# Binder Design Against an Alphaproteobacterial SdhE: A Case Study in Molecular Recognition

The target was the FAD assembly factor SdhE from Alphaproteobacteria.

Target sequence: MTDDLTVMRKKLLFRAEHRGFKEADIVIGGFVRSRLEVLDREGLDALELLLSAPDQELYAWIMEREAVPAERDASLIADIRRFVAAGGAKQL

Starting antibody Fv, heavy and light variable domains: VH: EVQLQQSGAELVKPGASVKLSCKASGYTFTSYEMHWVKQRPGQGLEWIGLIYPQSGGAYYNEKFKTRATLTVDKSSSTAYMQLSSLTSEDSAVYYCARPNLVRGGGGMDVWGTGTTVTVSS VL: QIVLTQSPALMAASPGEKVTITCSVSSSIYNLSLHWYQQKSETSPKPWIYGTSNLASGVPIRFSGSGSGTSYSLTISSLEAEDAATYYCQQDWGTQFTFGGGTKLEIK

Structure prediction before any mutation:
């Protein structure tokens, strides 16, 4: 099981950092990198589902350009929004 | 064992500032945000804000954002909250707290010992 | 800002009774974003229930949580003397965290 979580974390980080445009890579990748080591399996599953969203929609939710759909886990999006608002993705 | 040890009680005058400390141990300090919460005697809990220790970026409750400043010292695993322009309404116990990060947000799973601030004219 | 209103503010009940404490939310939130804390006199709050219904480590199974949308509750199936405390709900759905006003539970 430890090996399964290690593989899952690597896959999620890669997907988060390779979203198809630089702004999303920085924001989403930065957040995922900050959280991977401390998320349990249920948190990783929620993150995986979130990362399955189309890049433009996910980024629009995070930047508060669009409301989060009712069927989405908005607690994780709220975490990312706070991270962004606090400048957490701003790494040189 | 995860612990958040807070600084000792403060007695201060109205209009002054206070800087409270919260020393973390037993976990990787930079992997978790740190929250600050106020509790007035016999009253409820009020969120002040959070800080991300890795970047030093902070996010505040709008009520506090002009008077509160959150900082960290990564080398000592210590978070700080400075509160300025104190009034009697600021007499309270102040807690630091670490979130439970299950499912991206599972509430606060570790609370500090609390620091009592008394603002006395 | 999302306002949490707890009811009742103060209650007393006898050992063995079923106790229900409510938390009303000013706008609908996701149930995984609603949490409960127990606080006894002179101590820090303790995590009690997270994500509406998940018991924190060490919480007795007589405690349960439920709810969705704007209405949430904490229930004690058979009150014990050690359950005397103040209970707070808290939300992290919005970017601003808010707490309920608390419910002080006393033993008769």
């Amino acid at each position: 099981m430890t090996d399964d979580l290690t593989v899952m974390r690597k896959k999620l980080l890669f997907r988060a950092e390779h979203r198809g445009f630089k702004e999303a890579d920085i924001v989403i990748g930065g957040f995922v990198r900050s959280r991977l080591e401390v998320l349990d399996r249920e948190g990783l599953d929620a993150l995986e589902l979130l990362l399955s969203a189309p890049d433009q929609e996910l980024y629009a939710w995070i930047m508060e350009r669009e409301a989060v759909p009712a069927e989405r886990d908005a607690s994780l999006i709220a975490d990312i929004r706070r991270f962004v608002a606090a400048g957490g993705a701003k790494q040189l | 064992e995860v612990q958040l040890q807070q600084s000792g009680a403060e007695l201060v005058k109205p209009g002054a500032s206070v800087k409270l400390s919260c020393k973390a141990s037993g976990y990787t300090f930079t992997s978790y945000e740190m929250h600050w919460v106020k509790q007035r005697p016999g009253q409820g809990l009020e969120w002040i804000g959070l800080i991300y220790p890795q970047s030093g970026g902070a996010y505040y409750n709008e009520k506090f954002k002009t008077r509160a400043t959150l900082t960290v010292d990564k080398s000592s695993s210590t978070a700080y909250m400075q509160l300025s322009s104190l009034t009697s309404e600021d007499s309270a116990v102040y807690y630091c707290a670490r979130p439970n990060l299950v499912r991206g947000g599972g509430g606060m799973d570790v609370w500090g010992t609390g620091t009592t601030v008394t603002v006395s004219s | 800002q999302i306002v949490l209103t707890q009811s009742p503010a103060l209650m007393a009940a006898s050992p063995g009774e079923k106790v229900t404490i409510t938390c009303s939310v000013s706008s609908s939130i996701y149930n995984l974003s609603l949490h409960w804390y127990q606080q006894k006199s002179e101590t820090s709050p303790k995590p009690w229930i997270y994500g509406t219904s998940n018991l924190a480590s060490g919480v007795p199974i007589r405690f349960s949580g439920s709810g969705s949308g704007t209405s949430y509750s904490l229930t004690i199936s058979s009150l014990e003397a050690e359950d005397a405390a103040t209970y707070y709900c808290q939300q992290d759905w919005g970017t601003q965290f808010t707490f309920g006003g608390g419910t002080k539970l006393e033993i008769k």

Nothing here was measured in a laboratory: the structures were computed, and so was the effect assigned to each mutation, which rests on how favorably a structure prediction model judged the interface.

## 1. Heavy-chain serine 55 to arginine, with valine 102 to leucine

Residues are counted sequentially along each chain. The working design, at this point the starting antibody, carried heavy-chain Ser55 in the second heavy-chain loop (CDR-H2), where it made only light contact with target Gly87, Gly88 and Gln91. Heavy-chain Val102, in the third loop (CDR-H3), lay against target Asp40. The first mutant changed both, serine 55 to arginine and valine 102 to leucine.

By the model, this mutant was less likely to bind, and the working design stayed as it was. Neither new side chain could be placed with confidence. Arginine is far larger than serine and carries a charge, which may have suited this glycine-rich edge poorly, but the two mutations were never separated, so the blame cannot be assigned.

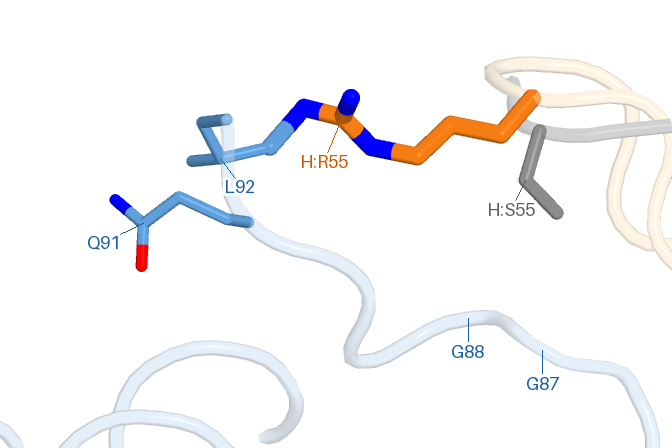
Heavy-chain serine 55 to arginine, with the old side chain in gray, the new one in orange and target Gly87, Gly88, Gln91 and Leu92 in blue. Dashes in these pictures mark polar contacts in a single prediction; the description keeps to bonds found in a majority of the models.

## 2. Heavy-chain glycine 57 to valine

Heavy-chain Gly57 also sat in CDR-H2, just grazing target Ala86 on a helix. Having no side chain, it offered little more than its backbone. The mutation was glycine 57 to valine.

The change was expected to reduce affinity by a wide margin, and it was not kept. The model did not settle on a reliable position for the valine. A likely reason is bulk: valine puts a branched side chain where there had been none, close to the target surface.

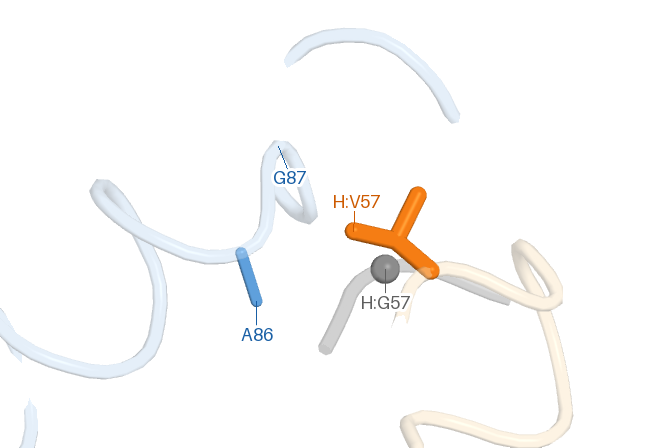
Heavy-chain glycine 57 to valine, shown with target Ala86 and Gly87.

## 3. Heavy-chain tyrosine 52 to phenylalanine

Heavy-chain Tyr52, in CDR-H2, lay over target Arg82, Phe83 and Ala86, and its side chain made a hydrogen bond to the backbone of Phe83. The mutation, tyrosine 52 to phenylalanine, kept the aromatic ring and removed only the hydroxyl group.

The mutant was predicted to bind less well, so tyrosine remained in the working design. The phenylalanine had no dependable modelled position, which leaves its contacts unknown. What is certain is that phenylalanine cannot make the side-chain hydrogen bond, and in this setting that loss is the simplest explanation.

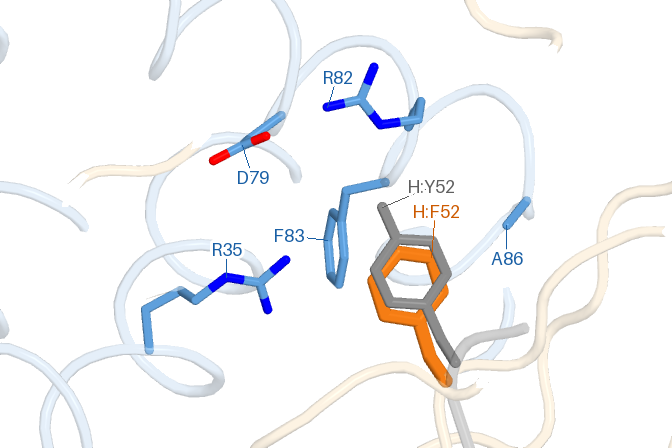
Heavy-chain tyrosine 52 to phenylalanine, shown with target Arg35, Asp79, Arg82, Phe83 and Ala86.

## 4. Light-chain threonine 95 to tryptophan

Light-chain Thr95, in the third light-chain loop (CDR-L3), rested against target Arg81 and Arg82. The mutation was threonine 95 to tryptophan, exchanging a small side chain for the largest of all. Aromatic rings can sit well against arginine, but they need room.

This mutant was much less likely to bind, by the model, and threonine was retained. The tryptophan's placement was too uncertain to interpret. Its size probably counted against it at a position where a small residue already fitted.

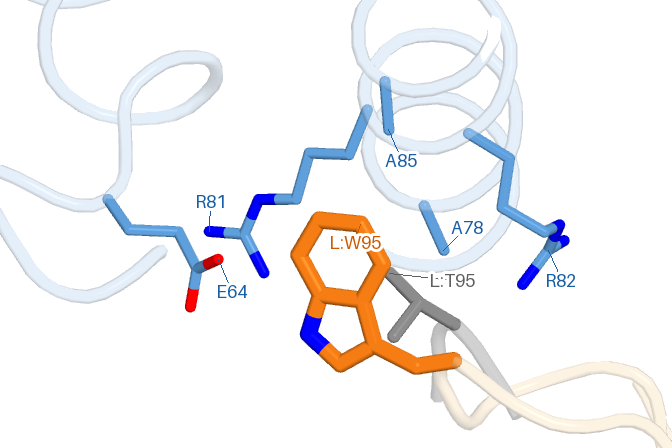
Light-chain threonine 95 to tryptophan, shown with target Glu64, Ala78, Arg81, Arg82 and Ala85.

## 5. Heavy-chain tyrosine 52 to threonine, with arginine 103 to valine

This mutant returned to heavy-chain Tyr52, with its contacts to target Arg82, Phe83 and Ala86 and its hydrogen bond to the Phe83 backbone. It also changed heavy-chain Arg103 in CDR-H3, which formed a salt bridge with target Glu42. The mutations were tyrosine 52 to threonine and arginine 103 to valine.

Together they were expected to reduce affinity severely, and neither was carried forward. No trustworthy position emerged for either new residue. Valine has no charge with which to answer Glu42, and threonine is much smaller than tyrosine; either loss could have mattered, and the pair does not show which weighed more.

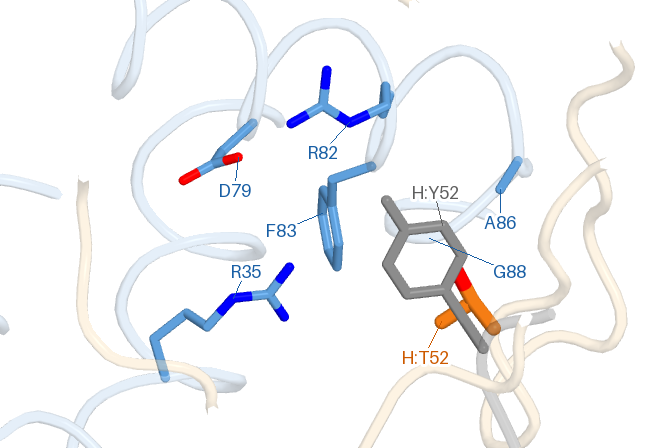
Heavy-chain tyrosine 52 to threonine, shown with target Arg35, Asp79, Arg82, Phe83, Ala86 and Gly88.

## 6. Heavy-chain tyrosine 59 to histidine

Heavy-chain Tyr59, near the end of CDR-H2, touched target Arg82 and Ala85. The mutation was tyrosine 59 to histidine, which kept an aromatic ring but made it smaller and more polar.

Here the model expected enhanced affinity, and histidine 59 entered the working design. The new side chain lay against Ala85 and Ala86, no longer touching Arg82. Across the interface, light-chain Tyr30 gained contact with target Ala74 and Ser75, and light-chain Trp93 with Ala78. The smaller ring may simply have fitted better beside the two alanines.

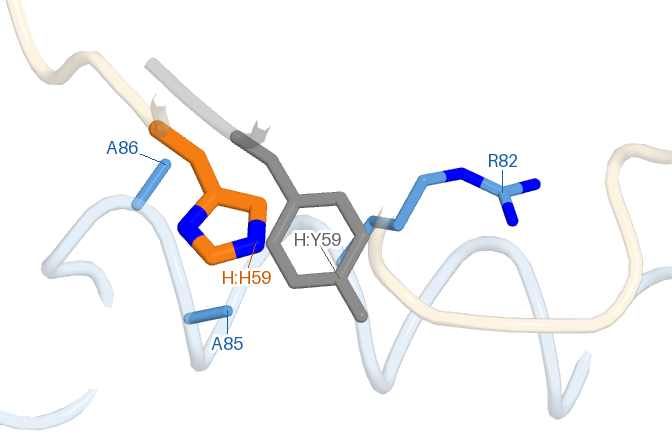
Heavy-chain tyrosine 59 to histidine, shown with target Arg82, Ala85 and Ala86.

## 7. Heavy-chain leucine 50 to threonine

Heavy-chain Leu50, at the start of CDR-H2, made slight contact with target Arg82 and Ala86. The mutation was leucine 50 to threonine, a shorter and more polar side chain.

Despite that modest contact, the mutant was much less likely to bind, by the model, and leucine stayed. Threonine 50 held no lasting contact with the target, although heavy-chain Ser31 newly reached Val38. Loss of a greasy side chain is a plausible cause, but the few contacts involved do not fully account for so large an effect.

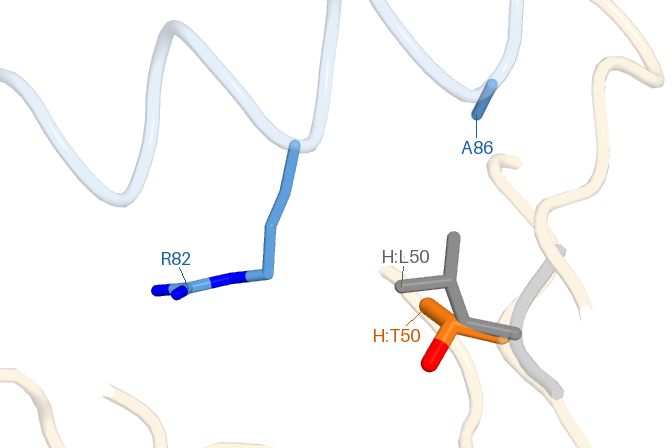
Heavy-chain leucine 50 to threonine, shown with target Arg82 and Ala86.

## 8. Heavy-chain tyrosine 52 to asparagine

In the working design, heavy-chain Tyr52 touched target Phe83 and Ala86 and kept its side-chain hydrogen bond to the Phe83 backbone. The mutation was tyrosine 52 to asparagine, a small polar residue that can still form hydrogen bonds.

Affinity was expected to fall, and the mutation was dropped. Asparagine made only faint contact with Phe83, Ala86 and Gly88, without the earlier hydrogen bond, and light-chain Thr95 lost its contact with Ala85. A small polar side chain probably covers the nonpolar Phe83 and Ala86 poorly.

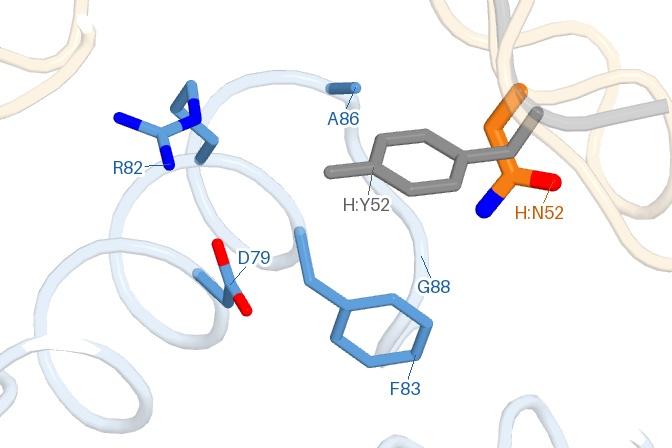
Heavy-chain tyrosine 52 to asparagine, shown with target Asp79, Arg82, Phe83, Ala86 and Gly88.

## 9. Heavy-chain arginine 103 to tyrosine

Heavy-chain Arg103 still held its salt bridge with target Glu42. The mutation, arginine 103 to tyrosine, exchanged a positive charge for a neutral aromatic ring.

The model considered this mutant less likely to bind, and arginine was kept. Yet the tyrosine was far from idle: it touched Glu42, Gly43 and Ala46 and hydrogen-bonded to Asp73. More contacts did not mean a better prediction. The probable cost was the positive charge, lost opposite an acidic residue.

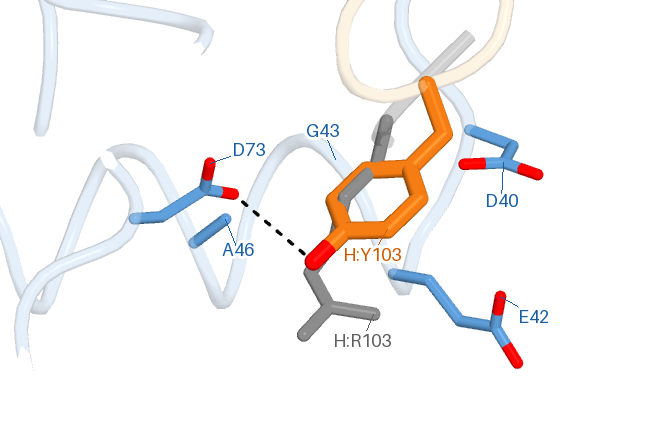
Heavy-chain arginine 103 to tyrosine, shown with target Asp40, Glu42, Gly43, Ala46 and Asp73.

## 10. Heavy-chain tyrosine 32 to arginine, with arginine 103 to asparagine

Heavy-chain Tyr32, in the first loop (CDR-H1), lay against target Val38, while Arg103 paired with Glu42. This mutant combined tyrosine 32 to arginine with arginine 103 to asparagine, so one positive charge was added and another removed.

Predicted affinity dropped sharply, and the working design was unchanged. Neither replacement had a pose worth trusting. Asparagine cannot form the salt bridge to Glu42, and arginine 32 would bring charge toward a nonpolar valine, but the pairing hides the share owed to each.

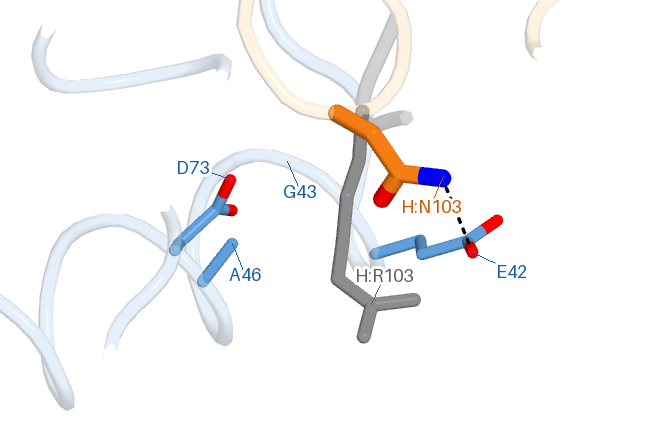
Heavy-chain arginine 103 to asparagine, shown with target Glu42, Gly43, Ala46 and Asp73.

## 11. Heavy-chain leucine 101 to methionine, with light-chain tryptophan 93 to phenylalanine

Heavy-chain Leu101, in CDR-H3, rested on target Arg35. Light-chain Trp93, in CDR-L3, covered target Ala74 and Ala78. The mutations were leucine 101 to methionine and light-chain tryptophan 93 to phenylalanine, both exchanges between nonpolar residues.

The double mutant was much less likely to bind, by the model, and was set aside. Methionine touched Val38 as well as Arg35, whereas phenylalanine kept Ala74 but lost Ala78. The smaller aromatic surface may have contributed, though without single mutants this remains a guess.

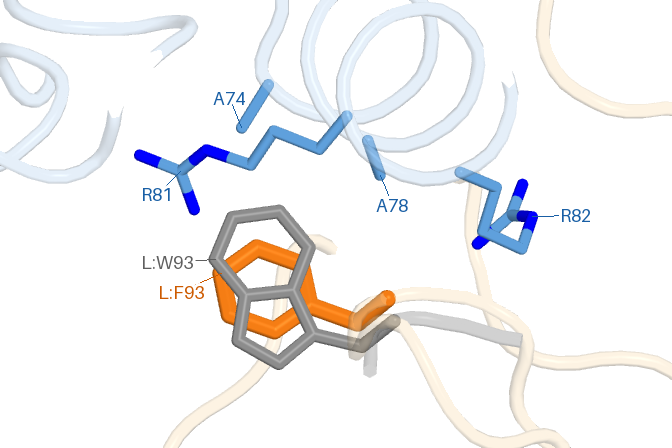
Light-chain tryptophan 93 to phenylalanine, shown with target Ala74, Ala78, Arg81 and Arg82.

## 12. Heavy-chain tyrosine 32 to isoleucine

Heavy-chain Tyr32 was again altered, this time alone. Its contact was with target Val38, and the mutation was tyrosine 32 to isoleucine, from an aromatic to a branched nonpolar side chain.

The model foresaw essentially no change in affinity, and tyrosine stayed in the working design. Isoleucine moved to Arg35, heavy-chain Ser31 took up contact with Val38, and Leu101 lost its contact with Arg35. Gains and losses among neighbors may have roughly cancelled.

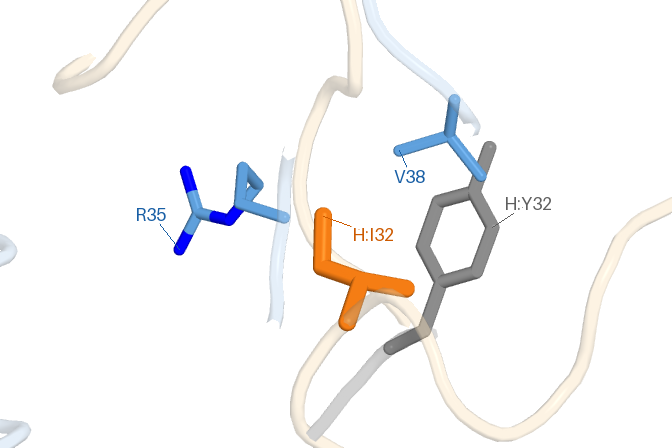
Heavy-chain tyrosine 32 to isoleucine, shown with target Arg35 and Val38.

## 13. Heavy-chain glycine 105 to alanine, with light-chain tyrosine 30 to valine

Heavy-chain Gly105, in CDR-H3, brushed target Ser75. Light-chain Tyr30, in the first light-chain loop (CDR-L1), did more: it touched Asp73, Ala74 and Ser75 and hydrogen-bonded to Asp73. The mutations were glycine 105 to alanine and light-chain tyrosine 30 to valine.

The pair was expected to reduce affinity greatly, and both original residues were retained. The poses of alanine and valine were too unsure to read. Valine's side chain cannot form a hydrogen bond to Asp73, a likely cost, but a contribution from alanine 105 cannot be excluded.

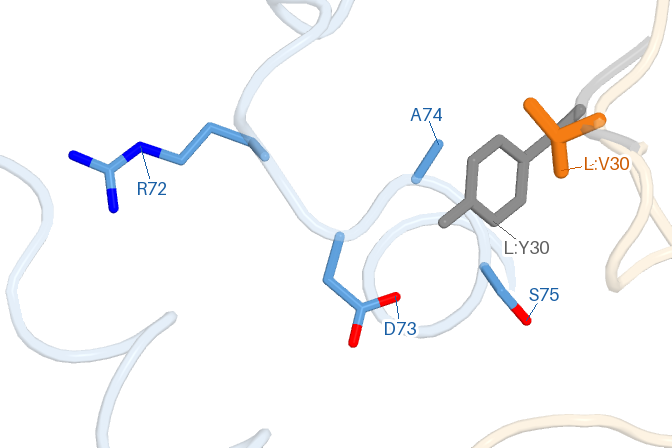
Light-chain tyrosine 30 to valine, shown with target Arg72, Asp73, Ala74 and Ser75.

## 14. Heavy-chain leucine 101 to isoleucine

In the working design, heavy-chain Leu101 touched target Arg35. The mutation was leucine 101 to isoleucine, which has the same atoms but branches nearer the backbone.

This mutant was more likely to bind, by the model, and isoleucine 101 joined histidine 59 in the working design. It touched both Arg35 and Val38, and heavy-chain Ser31 also reached Val38. The added nonpolar contact with the valine probably helped.

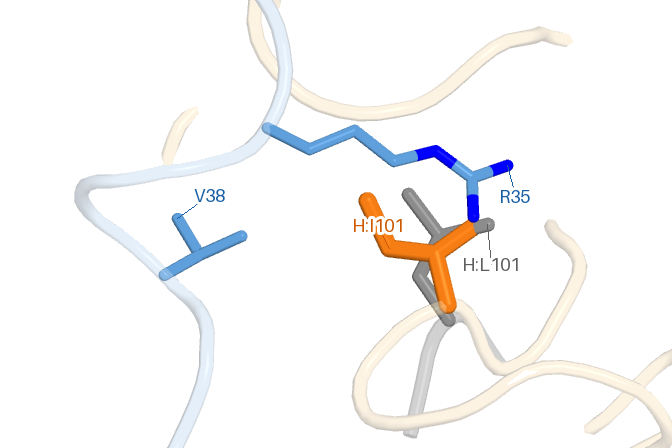
Heavy-chain leucine 101 to isoleucine, shown with target Arg35 and Val38.

## 15. Heavy-chain tyrosine 52 to leucine, with light-chain aspartate 92 to serine

Heavy-chain Tyr52 touched target Arg82, Phe83 and Ala86 and hydrogen-bonded through its side chain to the Phe83 backbone. Light-chain Asp92, in CDR-L3, used its own backbone to hydrogen-bond to Arg82. The mutations were tyrosine 52 to leucine and light-chain aspartate 92 to serine.

Together they were expected to enhance affinity, and both were adopted. Leucine kept Phe83 and Ala86, serine kept the backbone hydrogen bond, and heavy-chain Glu33 gained a salt bridge with Arg82. Against this, Arg103 lost its salt bridge with Glu42, and light-chain Gly94 its backbone hydrogen bond to Arg82. The new Glu33 salt bridge may have tipped the balance, but neither mutation can claim the gain alone.

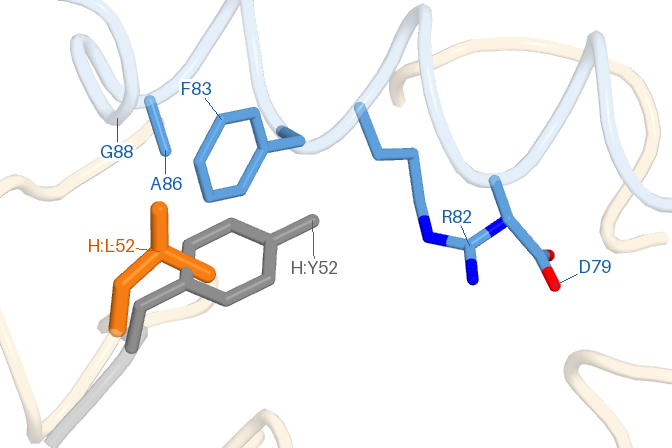
Heavy-chain tyrosine 52 to leucine, shown with target Asp79, Arg82, Phe83, Ala86 and Gly88.

## The resulting design

The last mutant was the overall best, with a far more favorable prediction than the starting antibody. It carried heavy-chain histidine 59, isoleucine 101 and leucine 52, and light-chain serine 92.

Final sequence: VH: EVQLQQSGAELVKPGASVKLSCKASGYTFTSYEMHWVKQRPGQGLEWIGLILPQSGGAHYNEKFKTRATLTVDKSSSTAYMQLSSLTSEDSAVYYCARPNIVRGGGGMDVWGTGTTVTVSS VL: QIVLTQSPALMAASPGEKVTITCSVSSSIYNLSLHWYQQKSETSPKPWIYGTSNLASGVPIRFSGSGSGTSYSLTISSLEAEDAATYYCQQSWGTQFTFGGGTKLEIK

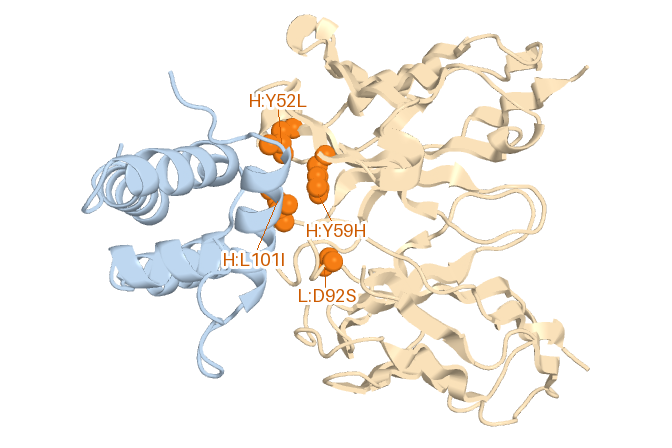
The whole final complex, with the target in pale blue, the binder in pale orange and the side chains that differ from the start as orange spheres.

## What this target wants from a binder

The predictions favor nonpolar side chains against the target's Val38, Phe83 and Ala86. At heavy-chain 101, isoleucine was preferred to leucine. At heavy-chain 50, leucine was much preferred to threonine. At heavy-chain 52, leucine served in the final design, but only alongside light-chain serine 92; phenylalanine and asparagine each did worse than tyrosine, so greasiness alone is no guarantee. Histidine was favored over tyrosine at heavy-chain 59, beside Ala85 and Ala86.

Charge matters around these patches. Heavy-chain Glu33 was never varied, but in the final model it paired with target Arg35 and Arg82. Arginine is the favored choice at heavy-chain 103, facing acidic Glu42 and Asp73: tyrosine alone did worse, and valine and asparagine appeared only in failing pairs. In the final model, Arg103 paired with Asp73.

On the light chain, Tyr30 and Trp93 cover the stretch from Asp73 to Ala78 and seem worth keeping, although each was replaced only alongside another mutation. Heavy-chain 32 tolerated isoleucine; arginine there was tried only in a losing pair.

The clearest things to avoid are bulk at heavy-chain Gly57 and light-chain Thr95, and a small polar residue at heavy-chain 50 or 52. Counting contacts is also a poor guide, since tyrosine 103 made plenty and was still predicted to bind less well.